Student: The target is an ester cyclase from a Chloroflexota bacterium: MSAQANAALAHKIYQLFNENKLDAVLALATEDVEIILVPCGQTFHGREGFREFMESFKRAFPDILITDIIHQIATDDAVVNEFKASGAHTGPLMTPVIKLPPTGRTVGFTACEVWEIRDGKLAILRNYQDVAGILRQLGVSV

The starting design is a 66-residue minibinder: MTLLEKALEALEAFLKKLGEAGTIEEYEIDPAKLANGDPYLSLIIFYRLKDQTDPDIVHSYSKMIR

Folding the sequences together gives this model.
């Protein structure tokens, strides 16, 4: 797939996530997609795993929005996305490394995601987040 | 013409000038709606770096405008 098409795919997936059209996001991923949430040491397998990855963020931050892709680099088989998101911590945050009841605080997310594209679909996503920054904003000592 | 329509017209005129100057290659401004029905505009800008080694690499930026 062309670099231009892969760039457009990435912007579309983030837009669909913001619109809470998760089934449409899954249709743009391979059936065997792998999602690696690097800071938490988690891997989510297949479209069902990808749904849980997205739902875990929306559960903790029901109003989460990816507001800026501040820099994207696309090739014919990969996309690197640097982005900002925000949301209010009004639901439980449950990860293997931290469990935090709702704090009510609004959090700004800064993340970098490395995507591998196969046959015009998302096949691998590695998510690198500023977890220390998130925890500080939530009032957790880091 | 509404204030929003005037602002969009000015933004597009500016982006067109950037394209004519070779600063950007392409832009998209697309209306959309959040899950709660609230409207927003998606701005996407595609560009290549001056003198980039691999001519097939594409850079981009986007912003939600609401």
């Amino acid at each position: 797939m062309s670099a231009q098409a892969n760039a457009a795919l990435a912007h579309k997936i983030y837009q669909l996530f913001n619109e809470n059209k998760l089934d449409a996001v899954l249709a743009l991923a391979t059936e065997d997609v792998e999602i690696i949430l690097v800071p938490c040491g988690q891997t989510f397998h297949g479209r069902e795993g990808f749904r849980e990855f997205m739902e875990s963020f929306k559960r903790a931050f029901p109003d989460i929005l990816i507001t800026d892709i501040i820099h994207q680099i696309a090739t014919d088989d990969a996309v690197v996305n640097e982005f900002k998101a925000s949301g209010a911590h009004t639901g439980p945050l449950m990860t293997p490394v931290i469990k935090l009841p709702p704090t009510g605080r609004t959090v700004g997310f800064t993340a970098c995601e490395v995507w591998e594209i196969r046959d015009g679909k998302l096949a691998i996503l590695r998510n690198y987040q500023d977890v220390a920054g998130i925890l500080r904003q939530l009032g957790v000592s880091v | 013409m509404t204030l929003l329509e005037k602002a969009l017209e000015a933004l597009e005129a500016f982006l067109k000038k950037l394209g004519e100057a070779g600063t950007i290659e392409e832009y998209e401004i697309d209306p959309a709606k959040l899950a709660n029905g609230d409207p927003y505009l998606s701005l996407i800008i595609f560009y290549r770096l001056k003198d980039q080694t691999d001519p097939d690499i594409v850079h981009s930026y986007s912003k939600m405008i609401r």

Where do they meet?

Tutor: The binder's third strand, around Val58 to Met64, pairs backbone to backbone with the target's strand running from Leu65 to Ala74. Its other strands reach over a target helix bearing Gln4, His11, Asn18 and Glu19. All structures and binding outcomes here are predicted by a model, not measured. Each round is compared with the baseline, the best design so far.

Student: What does His59→Gln + Ser60→Tyr do, in the third strand?

Tutor: It ranks far worse, and the model cannot place the binder reliably. In the baseline, His59 hydrogen-bonds to the target's His71 and rests on Ile73, while Ser60 bonds to the target's His11 and Gln72. Tyrosine may be too bulky there, but either change could be responsible.

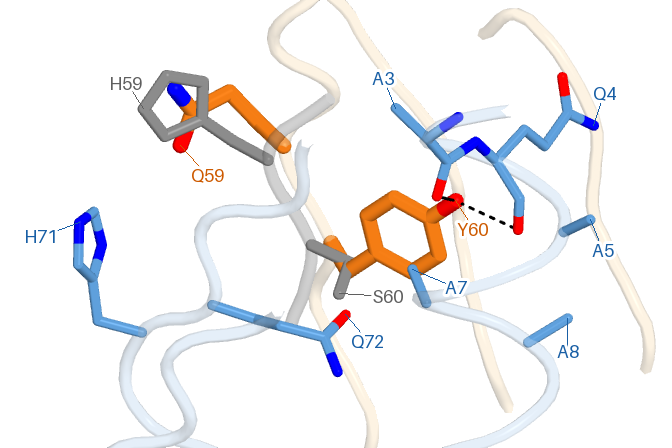
Ser60→Tyr + His59→Gln near the target's Gln4, Ala7, His71 and Gln72, with old side chains gray, new ones orange and target residues blue. The close-ups each come from a single predicted structure, whose polar contacts are dashed; some don't hold up in repeat predictions, and the text doesn't count them.

Student: And His59→Leu by itself?

Tutor: That scores below the baseline. Leucine still lies against the target's Ile73 but cannot hydrogen-bond to His71, which suggests that histidine's polar ring offers something a hydrocarbon lacks.

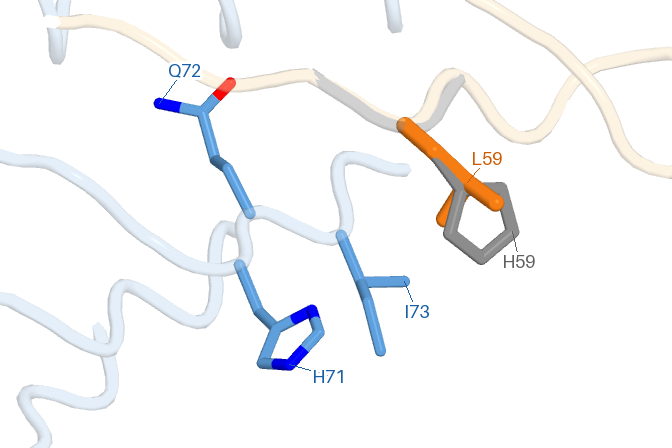
His59→Leu beside the target's His71, Gln72 and Ile73.

Student: What about Leu34→Asp, in the first strand?

Tutor: It is predicted to boost binding and becomes the baseline. Aspartate gives up leucine's packing on the target's Leu65, so the benefit probably comes from its neighbors. The binder's Asp30 now hydrogen-bonds to the target's Gln15, Lys33 leans on Glu19, and Ala35 makes a backbone bond with Asn18, although the binder's Tyr40 lets go of Glu19.

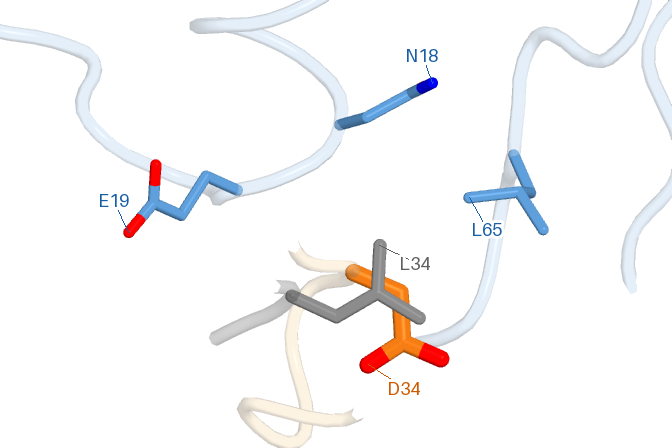
Leu34→Asp with the target's Asn18, Glu19 and Leu65.

Student: How does Tyr40→Arg + Phe46→Tyr fare, in the second strand?

Tutor: The pair ranks worse. Tyr40's hydrogen bond to the target's Asn18 goes, and arginine only brushes Leu65. Tyr46 covers the target's Gln4, Ala7, Ala8 and His11 just as phenylalanine does, so position 40 is the likelier cause.

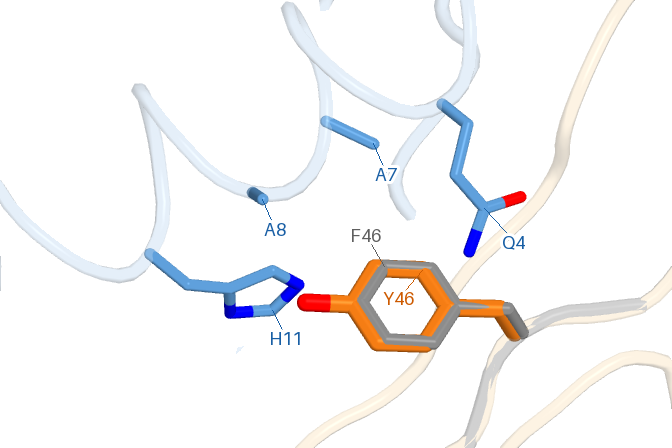
Phe46→Tyr against the target's Gln4, Ala7, Ala8 and His11.

Student: What follows from Ile44→Val + Asp56→Phe, in the second strand and a loop?

Tutor: Predicted binding is greatly diminished. Valine still meets the target's His11, though with a shorter side chain. Phenylalanine, like aspartate, only skims the target, now near Thr75 and Asp76 too. An oily ring may suit that polar edge poorly, but the contacts hardly explain so large a drop.

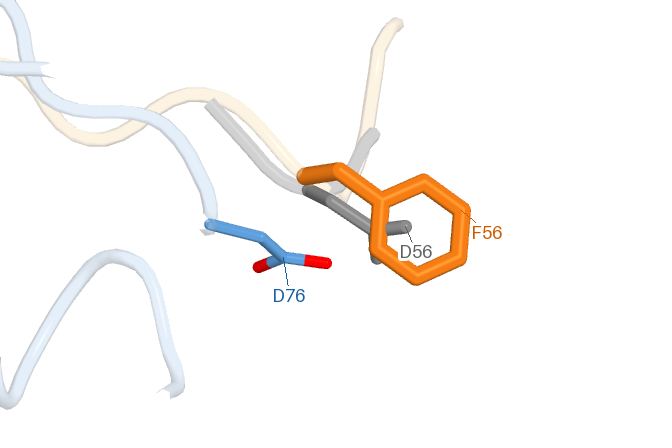
Asp56→Phe near the target's Asp76.

Student: And Phe46→Glu + Val58→Leu?

Tutor: It scores about level, so the baseline stays. Glutamate surrenders the ring's broad contact with the target helix, while Leu58 keeps the backbone bond to the target's Ala74 and reaches Gln4 as well as Ala3. One change may offset the other, or neither may matter much.

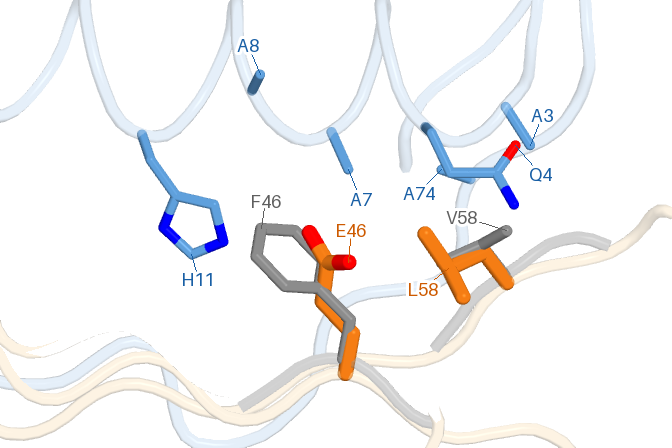
Val58→Leu + Phe46→Glu with the target's Ala3, Gln4, Ala7, His11 and Ala74.

Student: What happens with Asp56→Lys?

Tutor: The ranking is essentially unchanged, and it is not kept. Aspartate scarcely reaches the target, whereas lysine forms a salt bridge with the target's Asp76. Water competes for exposed charges, which may be why the bridge earns so little.

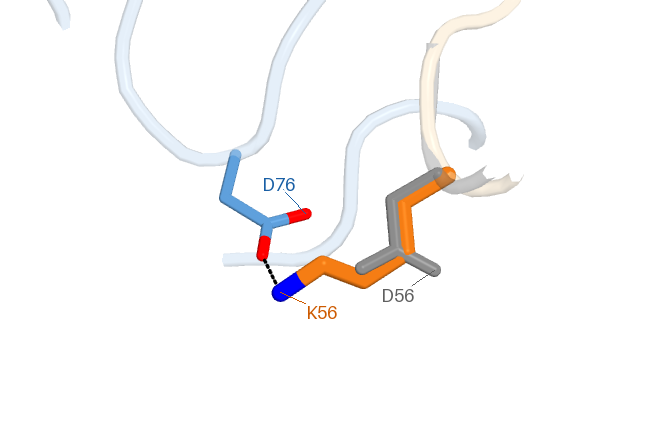
Asp56→Lys beside the target's Asp76.

Student: How about Asp34→Leu + Ala35→Tyr + Ile44→Tyr?

Tutor: This scores far below the baseline, with no dependable bound structure. Ala35, in a loop, normally bonds through its backbone to the target's Asn18, and Ile44 sits on His11. Since the starting design accommodates Leu34, crowding by one or both tyrosines seems more plausible.

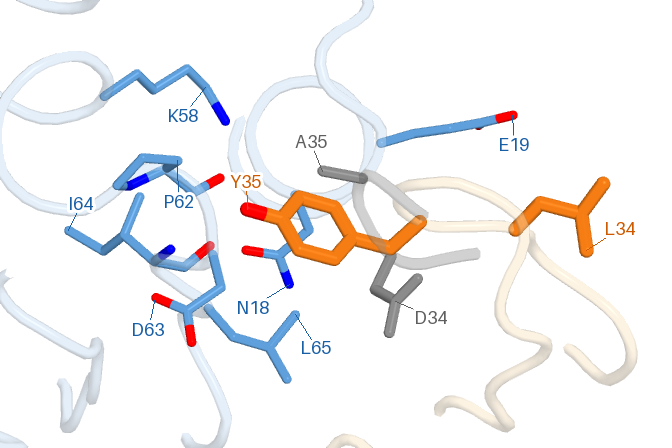
Ala35→Tyr + Asp34→Leu, overlaid on the earlier design's pose, near the target's Asn18, Glu19 and Leu65.

Student: And Ala35→Asn + Ser60→Ala?

Tutor: It ranks much worse. Asn35 keeps the backbone bond to the target's Asn18 and adds hydrogen bonds to the target's Lys58 and the backbone of its Pro62. Ala60 retains the strand pairing but has no hydroxyl for the target's His11 and Gln72. That loss may outweigh the additions, though the changes are not separated.

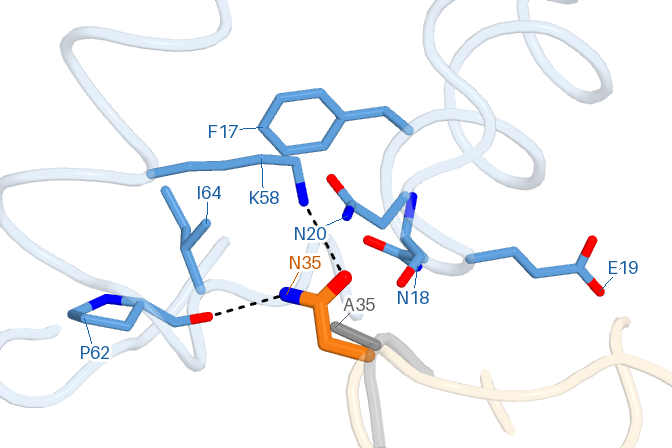
Ala35→Asn among the target's Asn18, Lys58 and Pro62.

Student: What of Glu26→Pro + Ile44→Leu + Ser62→Thr, one in each strand?

Tutor: They are predicted to diminish binding sharply. Proline loses Glu26's hydrogen bond to the target's Gln4. Leu44 still touches the target's His11, and Thr62 stays paired with Ile69, adding packing there and a bond to His11. Proline lacks a backbone NH and may distort the sheet, but the other changes cannot be cleared.

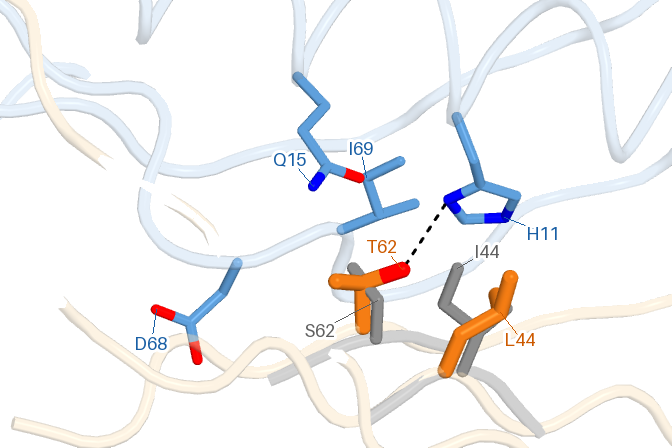
Ser62→Thr + Ile44→Leu with the target's His11, Gln15, Asp68 and Ile69.

Student: Where does Ala35→Val + Tyr40→Ala land?

Tutor: Far below the baseline. Both of these positions' hydrogen bonds to the target's Asn18 vanish: Val35 merely grazes Leu65, Thr67 and Ser86, and Ala40 has no lasting contact. The binder's Tyr61 also leaves the target's Ile70, suggesting that the disturbance spreads to the paired strand.

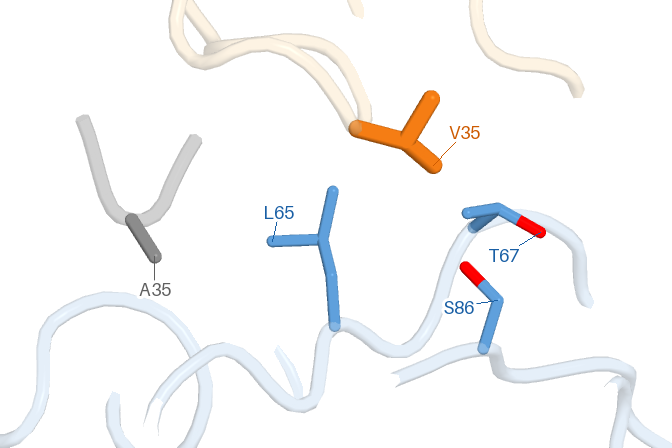
Ala35→Val near the target's Leu65, Thr67 and Ser86, with the old binder overlaid on the new pose.

Student: What does Asp30→Asn do, in the first strand?

Tutor: It ranks about the same and is not adopted. Aspartate's hydrogen bond to the target's Gln15 fades to a glancing touch. That bond therefore seems dispensable, and its disappearance in several earlier rounds probably does not explain their drops.

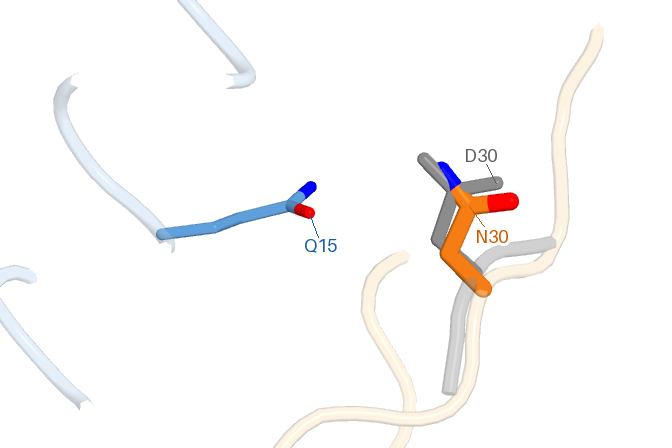
Asp30→Asn beside the target's Gln15.

Student: And Ser60→Asn?

Tutor: It ranks far worse, and no trustworthy pose emerges. This time the position is isolated. Serine bonds to the target's His11 and Gln72 from within the paired strand, and even a modestly larger polar group apparently cannot substitute. Taken with the tyrosine and alanine variants, that suggests a need for both small size and a hydroxyl.

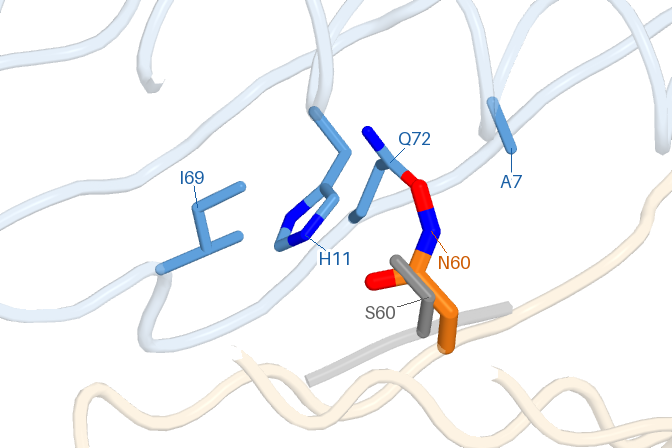
Ser60→Asn among the target's Ala7, His11, Ile69 and Gln72.

Student: How does Ala32→Gly + Phe46→Tyr do, in the first and second strands?

Tutor: It scores above the baseline and replaces it. Gly32 comes lightly up to the target's Gln15 and Glu19, where alanine has no steady contact, and Tyr46 keeps phenylalanine's partners. The binder's Asp34 and Ser60 settle on the target's Leu65 and His11 respectively, while the contacts that Asp30, Lys33 and Ala35 gained earlier disappear. The sheet may sit differently, but neither change can claim the credit alone.

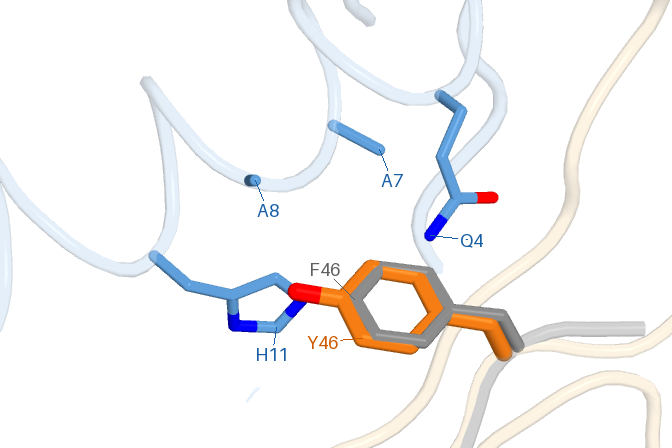
Phe46→Tyr over the target's Gln4, Ala7, Ala8 and His11.

Student: What about Asp51→Thr, in a loop?

Tutor: It ranks better and is carried forward. Neither residue holds any contact with the target, so the effect is presumably indirect, through loop shape or the removal of a negative charge. Elsewhere, the binder's Tyr40 regains its hydrogen bond and packing with the target's Glu19, and Ser62 bonds to His11. A few contacts lapse, including the binder's Glu26 bond to the target's Gln4.

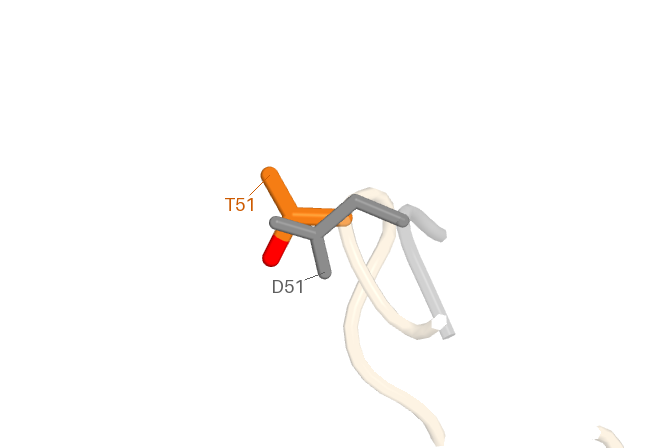
Asp51→Thr, with no target residue close enough to be drawn.

Student: And Asp56→Lys + His59→Tyr?

Tutor: Together they are predicted to diminish binding. Lys56 again bridges to the target's Asp76, while Tyr59 rests on Ile73 without histidine's bond to His71. Lysine alone is neutral in an earlier round and Leu59 loses the same bond, so suspicion falls on position 59.

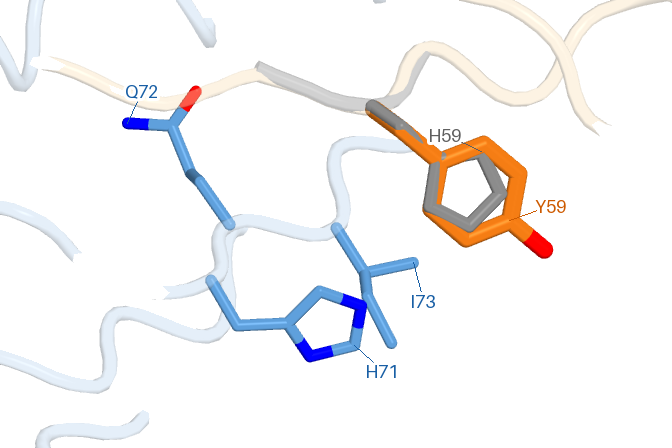
His59→Tyr with the target's His71, Gln72 and Ile73.

Student: What comes of Leu15→Arg + Asp34→Leu + Asp56→Lys?

Tutor: The combination scores above the baseline, and all three are kept. Position 15, in the binder's helix, stays clear of the target. Leu34 packs on the target's Leu65 where aspartate only brushes Glu19, and Lys56 pairs with the target's Asp76. Each change makes the binder more positive, which might suit the acidic residues around this site, but their shares are unknown. Restoring Leu34 suggests that aspartate's earlier advantage depends on its surroundings.

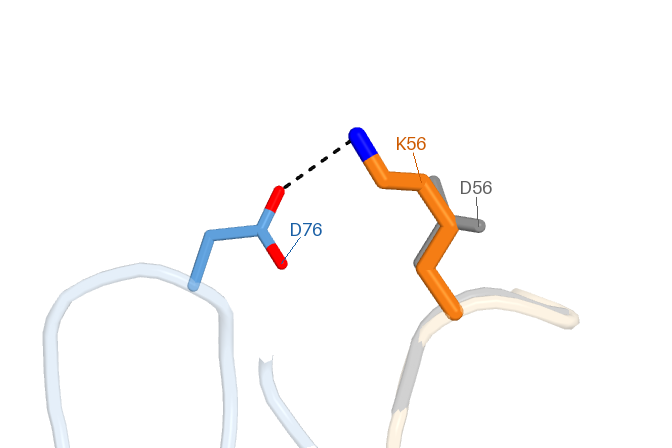
Asp56→Lys next to the target's Asp76.

Student: How does Tyr47→Gly fare, in the second strand?

Tutor: It makes no appreciable difference to the ranking, so the baseline stands. Tyrosine only just reaches the target's His71, and without it the binder's Tyr61 packs there instead, perhaps covering the loss.

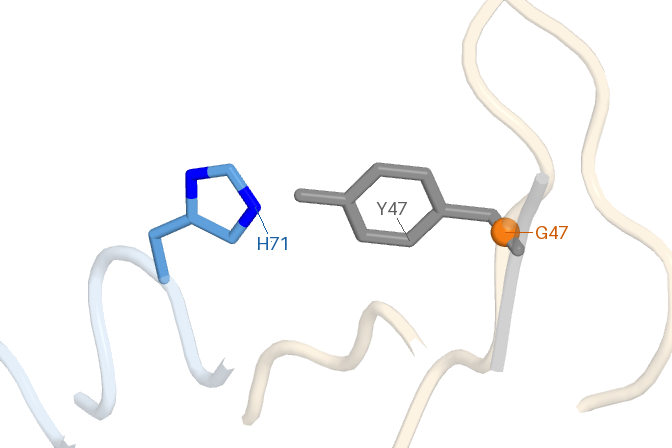
Tyr47→Gly near the target's His71.

Student: And Glu26→Gln?

Tutor: It scores on a par with the baseline and is not kept. Both side chains only skim the target's Gln4, so charge here seems to matter little.

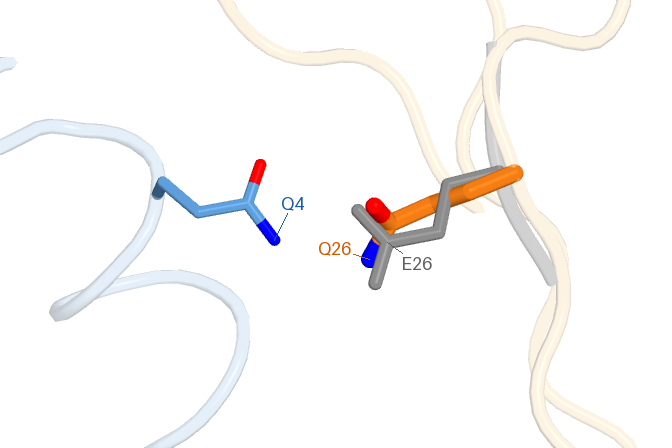
Glu26→Gln beside the target's Gln4.

Student: Which design comes out best overall?

Tutor: The one carrying Leu15→Arg + Ala32→Gly + Phe46→Tyr + Asp51→Thr + Asp56→Lys, with position 34 back at leucine. It ranks far better than the start, and its interface is confidently predicted: MTLLEKALEALEAFRKKLGEAGTIEEYEIDPGKLANGDPYLSLIIYYRLKTQTDPKIVHSYSKMIR

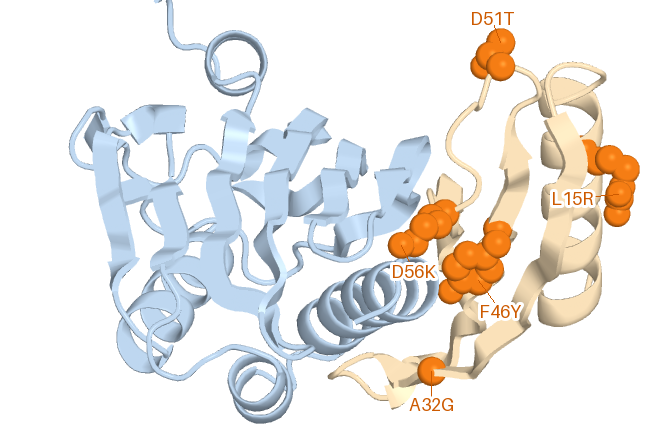
The final complex, with the target pale blue, the binder pale orange and side chains that differ from the start as orange spheres.

Student: So what does this target want from a binder?

Tutor: The predictions favor a paired strand, with the binder's Val58, Ser60, Ser62 and Met64 bonded to the backbone of the target's Ala74, Gln72, Ile69 and Thr67. Position 60 most clearly wants serine, small and able to bond to the target's His11 and Gln72. Histidine is preferred at 59, although the final model shows only its packing on the target's Ile73. The binder's Tyr61 and Met64 cover the target's hydrophobic Ile70 and Leu65, and Lys63 pairs with Asp68.

Over the target helix, the predictions favor the binder's Tyr40 at Glu19, Ser42 at Gln15, and Ile44 and an aromatic residue at 46 against His11, though a variant lacking that ring holds level. At the edges, the binder's Leu34 and Lys56 suit the target's Leu65 and Asp76, but their benefit appears only in combination.

They argue against replacing the binder's Ser60 or His59. Less certainly, since these changes come in groups, they disfavor enlarging Ala35, replacing Tyr40 or Ile44, and putting proline in a strand. An added hydrogen bond or salt bridge is not enough by itself to expect tighter binding.